# Mutating a minibinder against phosphoglycerate mutase

The surface in question, on the 2,3-diphosphoglycerate-dependent phosphoglycerate mutase from Pseudomonadota, consisted mainly of a loop and a neighbouring helix, with a mix of nonpolar and charged side chains.

Target sequence: MQLIRKPFVFMRHGETALNREQRICGSTDIPLSPLGEKQALAARALLAQDWSLVATSGLLRAQQTARLALPDTRLLIAPGLNERHWGELEGAPLSQLLPYGSTPAGGESWSEFSQRVLRVLNALLEQYSLPLIVAHSGVYRVIRDAITGTPDGPRIENARPMRIDPVGTGTGWDLQLFEKEAVND

Starting binder, 64 residues: MRSAENFTLEDILAILKEVFGPDFPIEDEFSVEFYANFMAKEYGEEYKEYFRRILRDYYRRLRR

The predicted pose of the binder on its target:
Amino acid sequence: MQLIRKPFVFMRHGETALNREQRICGSTDIPLSPLGEKQALAARALLAQDWSLVATSGLLRAQQTARLALPDTRLLIAPGLNERHWGELEGAPLSQLLPYGSTPAGGESWSEFSQRVLRVLNALLEQYSLPLIVAHSGVYRVIRDAITGTPDGPRIENARPMRIDPVGTGTGWDLQLFEKEAVND
Amino acid sequence: MRSAENFTLEDILAILKEVFGPDFPIEDEFSVEFYANFMAKEYGEEYKEYFRRILRDYYRRLRR
Repeated sequence: MQLIRKPFVFMRHGETALNREQRICGSTDIPLSPLGEKQALAARALLAQDWSLVATSGLLRAQQTARLALPDTRLLIAPGLNERHWGELEGAPLSQLLPYGSTPAGGESWSEFSQRVLRVLNALLEQYSLPLIVAHSGVYRVIRDAITGTPDGPRIENARPMRIDPVGTGTGWDLQLFEKEAVND
Repeated sequence: MRSAENFTLEDILAILKEVFGPDFPIEDEFSVEFYANFMAKEYGEEYKEYFRRILRDYYRRLRR
């Protein structure tokens, strides 16, 4: 399944206690830490514009982040954007992460996870121009894999919006920090 | 070919669950419109009002 070639903005949820402890969150529905709340509030200025759609995963940390960053904006809740289910590794130290191609016991395969994420993203891109997606580091890796052919790369920062653009008429994409348009007086 | 007006609520929810996840919520009129548009895109734009009505009725029952 290919990602539809339309631009969008992606933001990882704010910090959780498990992120601070360097532990695997996965499908565990942990809320934002106090720092995560501050990160989400700081993103408010970065995202202060009209959005045709703001979508989140069904997990509390993504919803909290979006509600703090965009308090006056209606959210579409899409559980298909939930973080990868890491099964028996949830709560374990991040150092015990398996390669993305390995399936954790009781968890999702990379294929299962990737397909559900791409189905939701494509449905959103089909209906909305430049939607804002608030979700998880694993979801960003699905996007990276679809764009570059590998999920590998630096872990995306909490609550830092990224703009993702198709470039040219070919298969190229550009990923950069989101900057809203400057308002000139 | 299956006519869209033969889709039951159960059929529609099963399709949406497959695409949007097992516990996708329909929480307001905006989500009703989004899911109805998705179904119409996939199964026929002429059936959008049918999908909207079924999903809206389902949503209103959940709020009770």

Every structure and outcome here came from a model's prediction, and none from an experiment. A script chose the mutations, and each candidate was built on and compared with the parent sequence, meaning the best design up to that point.

## F20V

The first candidate replaced Phe20, in the binder's first helix, with valine. The starting design had no reliable placement on the target, so Phe20 had no assignable contacts. With F20V, the complex was predicted to be less stable. The variant could not be placed reliably either, leaving the loss unexplained, and the parent sequence stayed.

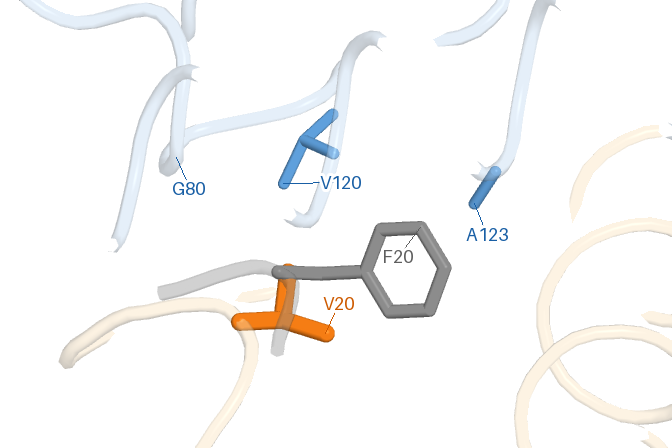
F20V with target Gly80, Val120 and Ala123, showing the old side chain in gray, the new one in orange and target residues in blue. These views use one predicted model apiece and draw its polar contacts as dashes; only those that persist from model to model count as bonds in the text.

## E27K

This mutation reversed the charge of binder loop residue Glu27, whose contacts were likewise unknown. The predicted binding verdict on E27K was no real change. The binding geometry remained uncertain, and the mutation was not kept.

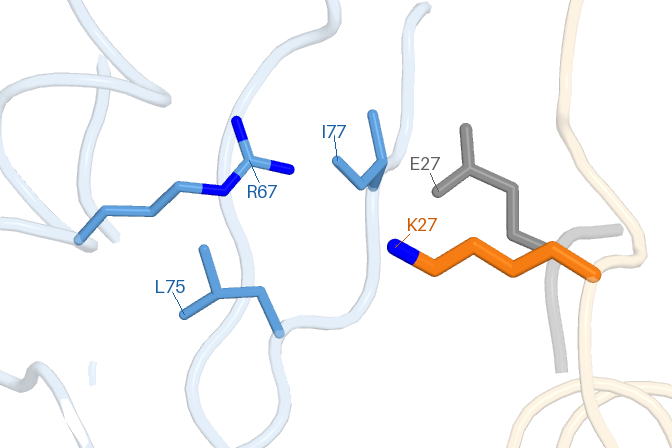
E27K with target Arg67, Leu75 and Ile77.

## E18R/V19F/P25I/K41Y

This candidate changed the binder's Glu18 and Val19 in the first helix, Pro25 in the following loop and Lys41 in the second helix, none with known partners. All told, the variant was predicted to bind more weakly. Without a dependable complex, no particular mutation could be blamed, and all four were dropped.

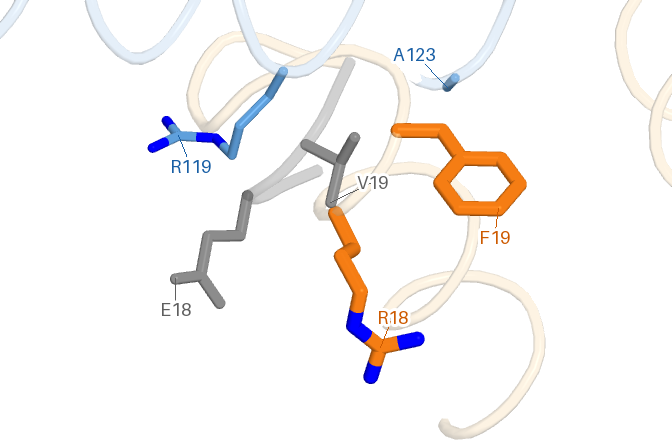
V19F and E18R with target Arg119 and Ala123.

## F34V

Phe34, in the binder's second helix and also without assignable contacts, became valine. Predicted binding went up sharply, and F34V entered the parent sequence.

The binder now took a well-defined position, with Val34 nestled against target Leu76 and Tyr128. Valine is nonpolar like phenylalanine but much smaller, so a plausible reading was that the ring had been too bulky to let the helix settle there.

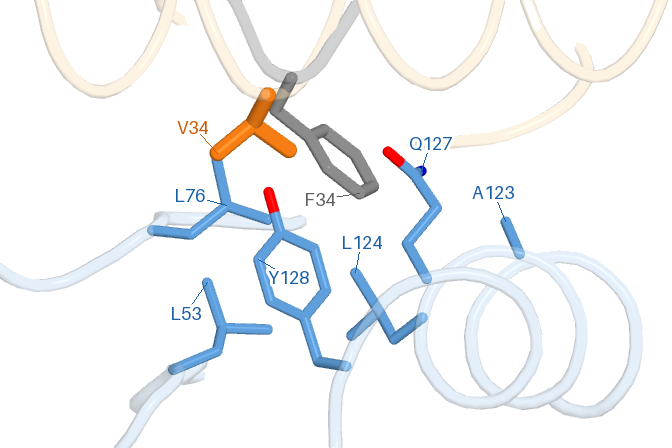
F34V with target Leu53, Leu76, Ala123, Leu124, Gln127 and Tyr128.

## D23G

Binder loop residue Asp23, which only grazed target Pro79, was replaced by glycine. D23G improved predicted affinity for the target and was carried forward with F34V.

Gly23 made the same faint contact, so the contacts did not explain the gain. Glycine can adopt backbone angles that other residues find costly, which may have eased the loop.

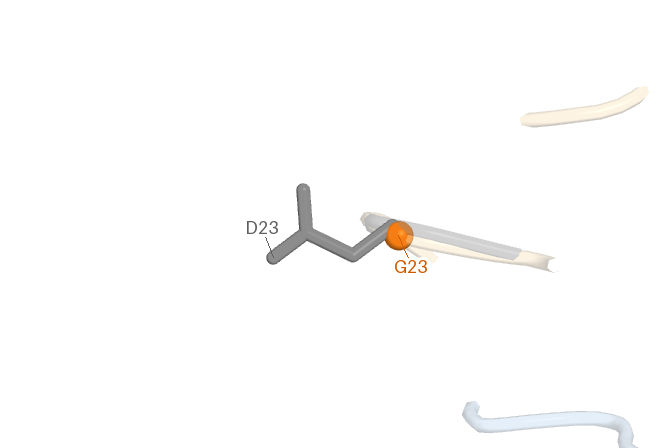
D23G, with no target residue near enough to draw.

## P25W/D28E/F30N/Y35I

In the binder's loop, Pro25 had rested on target Ile77 and Pro79, and Asp28 had formed a salt bridge with target Arg74. In its second helix, Phe30 had lain against target Leu53, Arg74, Leu75 and Leu76, and Tyr35 against Leu76. With all four mutated, the candidate fell far short of the parent sequence in predicted binding and was discarded.

Trp25 only brushed Ile77, Glu28 paired with target Arg67 instead, Asn30 retained only Arg74, and Ile35 had no lasting contact. New contacts from binder Phe20, Ser31 and Glu33, to target Ala78, the Leu75 backbone and Arg74 respectively, did not compensate. Losing aromatic packing around Leu76 was a likely cause, although the mutations were not separated.

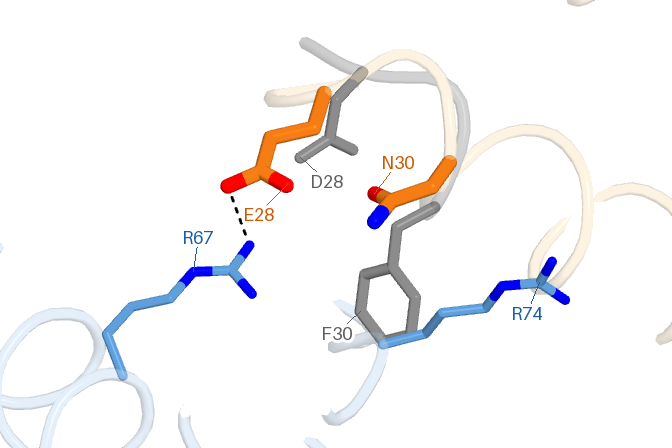
F30N and D28E with target Arg67 and Arg74, the old binder overlaid on the new pose.

## F24E

Phe24, a binder loop residue in marginal contact with target Pro79, became glutamate. The resulting complex was expected to be less stable, so Phe24 stayed.

Glu24 found no steady partner, and binder Pro25 lost its packing against target Ile77. The ring may have helped hold the loop in shape, mattering more through its neighbour than through its own contact.

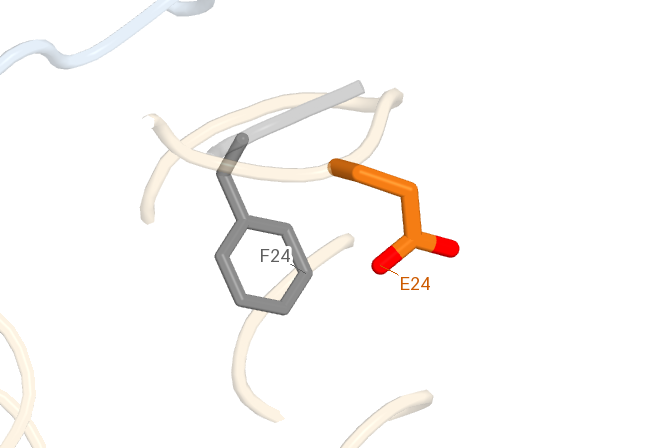
F24E, the old binder overlaid on the new pose, with no target residue within drawing range.

## V19D/Y35F/N37I/K41H

Binder Val19 had lightly touched target Arg116, Arg119, Val120 and Ala123, while Tyr35 leaned on target Leu76. Binder Asn37 had skimmed target Gln127 and Tyr128, and Lys41 target Glu126. The computed verdict on this set was much worse binding, and it was not kept.

The binder no longer had a trustworthy placement. Putting a charged aspartate beside nonpolar Val120 and Ala123 could have been costly, but the other three mutations could not be excluded.

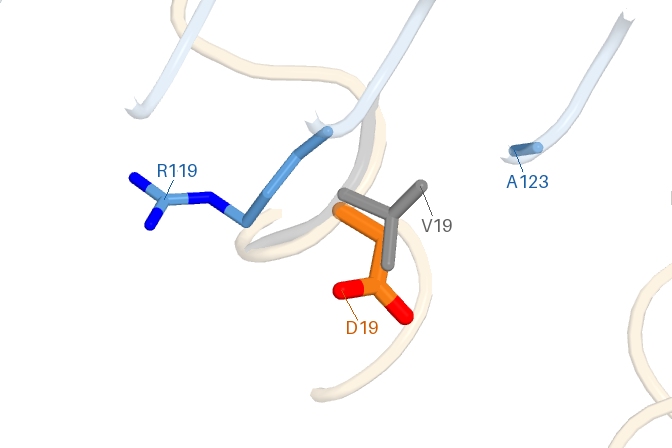
V19D with target Arg119 and Ala123, the variant overlaid on the earlier design's pose.

## Y50R

Tyr50, in the binder's third helix, had no persistent target contact and was changed to arginine. Overall, the variant was predicted to bind about as well as the parent sequence. Arg50 did not engage the target either, consistent with a position outside the interface, and Tyr50 was retained.

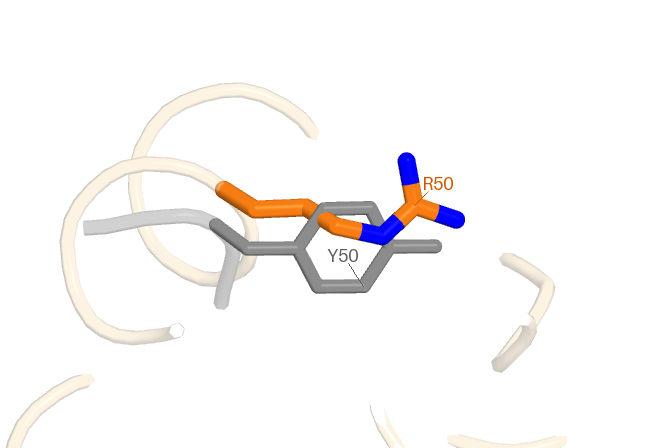
Y50R, with no target residue close enough to show.

## V34S

Binder Val34, seated against target Leu76, became serine. Modelled binding went down steeply, and valine stayed.

Ser34 made only glancing contact with target Leu76, Gln127 and Tyr128, and binder Phe20 lost its own packing on Leu76. Together with F34V, this suggested that smallness alone was not enough: phenylalanine seemed too large, serine too small and polar, and valine a suitable nonpolar fit.

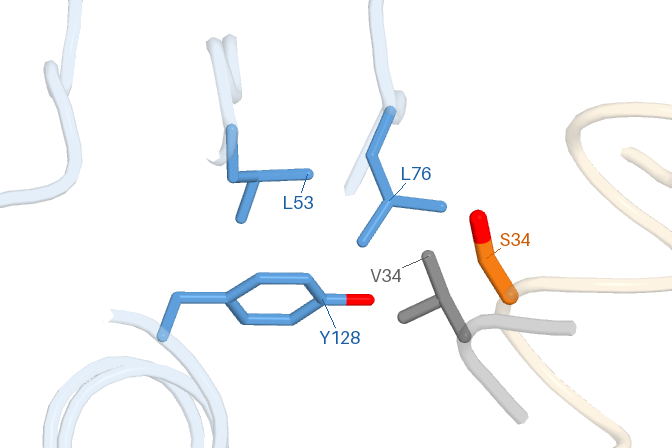
V34S with target Leu53, Leu76 and Tyr128.

## E18D

Glu18, in the binder's first helix, just reached target Arg119 and was shortened to aspartate. E18D left predicted affinity essentially as it was and was not adopted from this candidate.

Asp18 formed a hydrogen bond to Arg119 through its backbone. Such bonds compete with water, which might explain why an added contact brought no clear benefit.

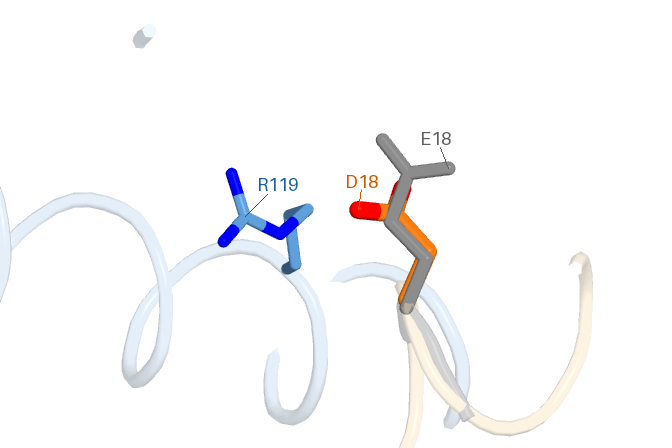
E18D with target Arg119.

## E33N

Glu33, in the binder's second helix but without a regular target partner, became asparagine. Set against the parent sequence, the candidate roughly matched it in predicted binding. Asn33 also stayed unengaged, suggesting that the charge here mattered little, and Glu33 remained.

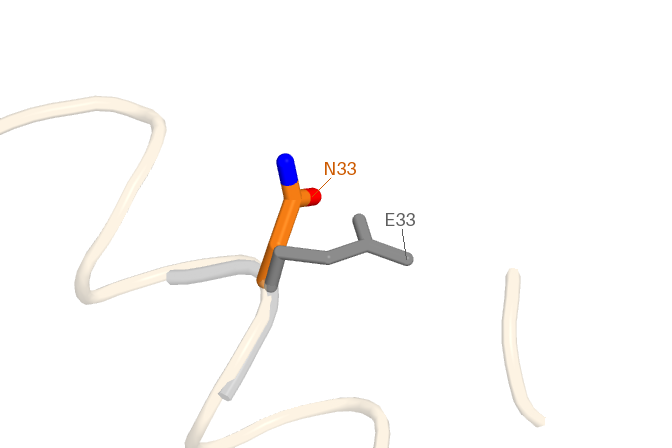
E33N, with no target residue near enough to appear.

## M1S/E18D/S31D/N37G

The binder's terminal Met1 and second-helix Ser31 had no stable target contacts. Its Glu18 had grazed target Arg119, and its Asn37 target Gln127 and Tyr128. With these four mutations, the complex was predicted to be more stable, and all joined the parent sequence.

Asp18 made both a backbone hydrogen bond and a salt bridge to Arg119, while Asp31 formed a salt bridge with target Arg74. Ser1 stayed free, Gly37 brushed Gln127, and binder Val34 gained a backbone hydrogen bond to Gln127. Pairing acids with both arginines plausibly helped, and glycine may have allowed a closer approach. No single mutation could be credited, and E18D alone had been neutral.

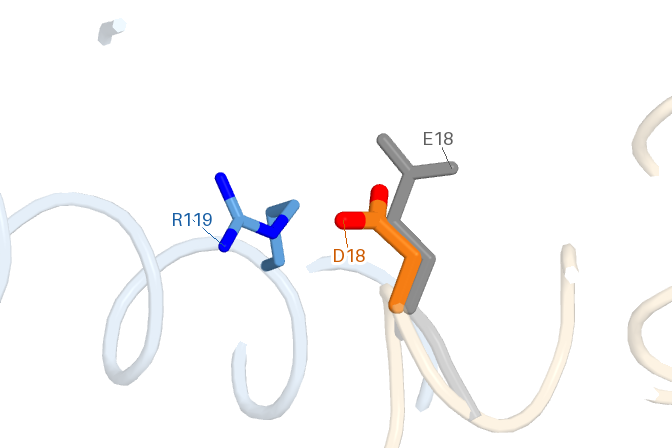
E18D, as part of the combined candidate, with target Arg119.

## F30R

Binder Phe30, which covered target Leu53, Arg74, Leu75 and Leu76, became arginine. The verdict on F30R was greatly worsened predicted binding, so Phe30 was kept.

Arg30 lost the three leucines and lay against Arg74, bringing two positive charges together. Asn30 had lost the same leucines earlier, pointing to missing hydrophobic packing as a shared problem, probably aggravated here by repulsion.

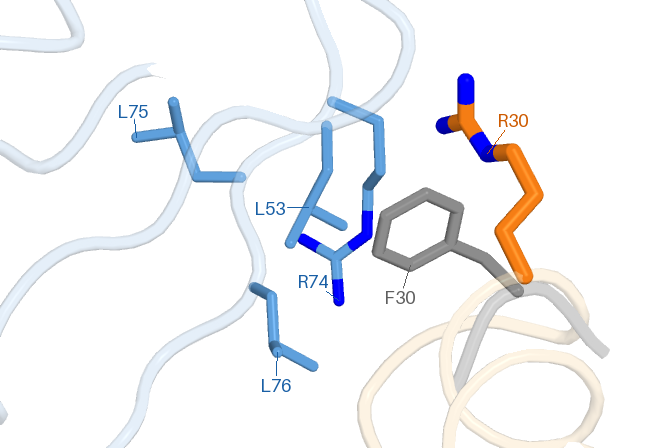
F30R with target Leu53, Arg74, Leu75 and Leu76.

## D31W

Binder Asp31, the partner of target Arg74 in a salt bridge, became tryptophan. All told, this variant was expected to bind far more weakly, and it was rejected.

No reliable arrangement of the complex emerged. Because serine had been tolerated here without a salt bridge, the lost charge seemed only a partial explanation, and the large indole ring probably crowded the target loop.

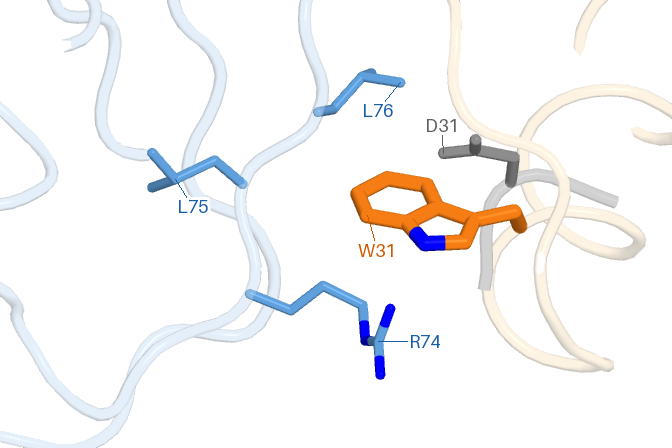
D31W with target Arg74, Leu75 and Leu76.

## The resulting design and what the target favored

The best design carried M1S/E18D/D23G/S31D/F34V/N37G. It was predicted to bind far better than the start, with a confidently modelled interface.

Final sequence: SRSAENFTLEDILAILKDVFGPGFPIEDEFDVEVYAGFMAKEYGEEYKEYFRRILRDYYRRLRR

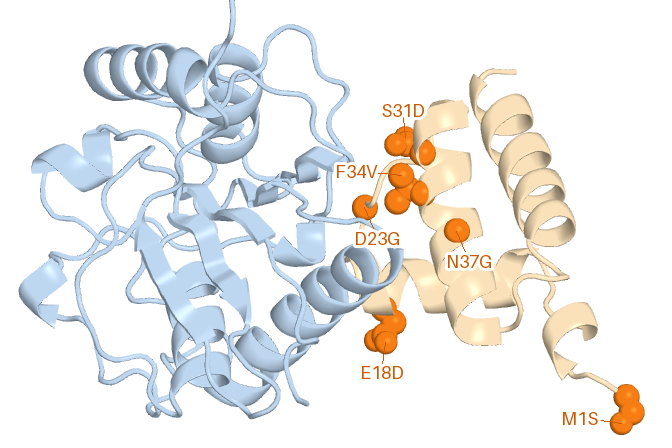
The whole final complex, with the target in pale blue, the binder in pale orange and side chains that differ from the start as orange spheres.

The predictions favored a nonpolar face on the binder's second helix, centred on target Leu76. The clearest preferences were for a hydrophobic ring at binder position 30, also reaching target Leu53 and Leu75, and a compact nonpolar residue at 34, also meeting target Tyr128. Binder Tyr35, Phe38 and Lys41 extended that face onto target Leu76, Ala123 and Glu126 respectively, though none was tested alone.

Around this core, the favored design paired binder Asp28 and Asp31 with target Arg74, and Asp18 with target Arg119. It kept binder Phe20, which rested on target Ala123 and shared a backbone hydrogen bond with target Gly80. Its loop held Gly23 and Phe24, with Pro25 against target Ile77.

The predictions disfavored positive charge at binder position 30, a bulky ring at 31 or 34, a small polar residue at 34, and trading the rings at 20 and 24 for valine and glutamate respectively. Positions 33 and 50 were indifferent to the mutations tried.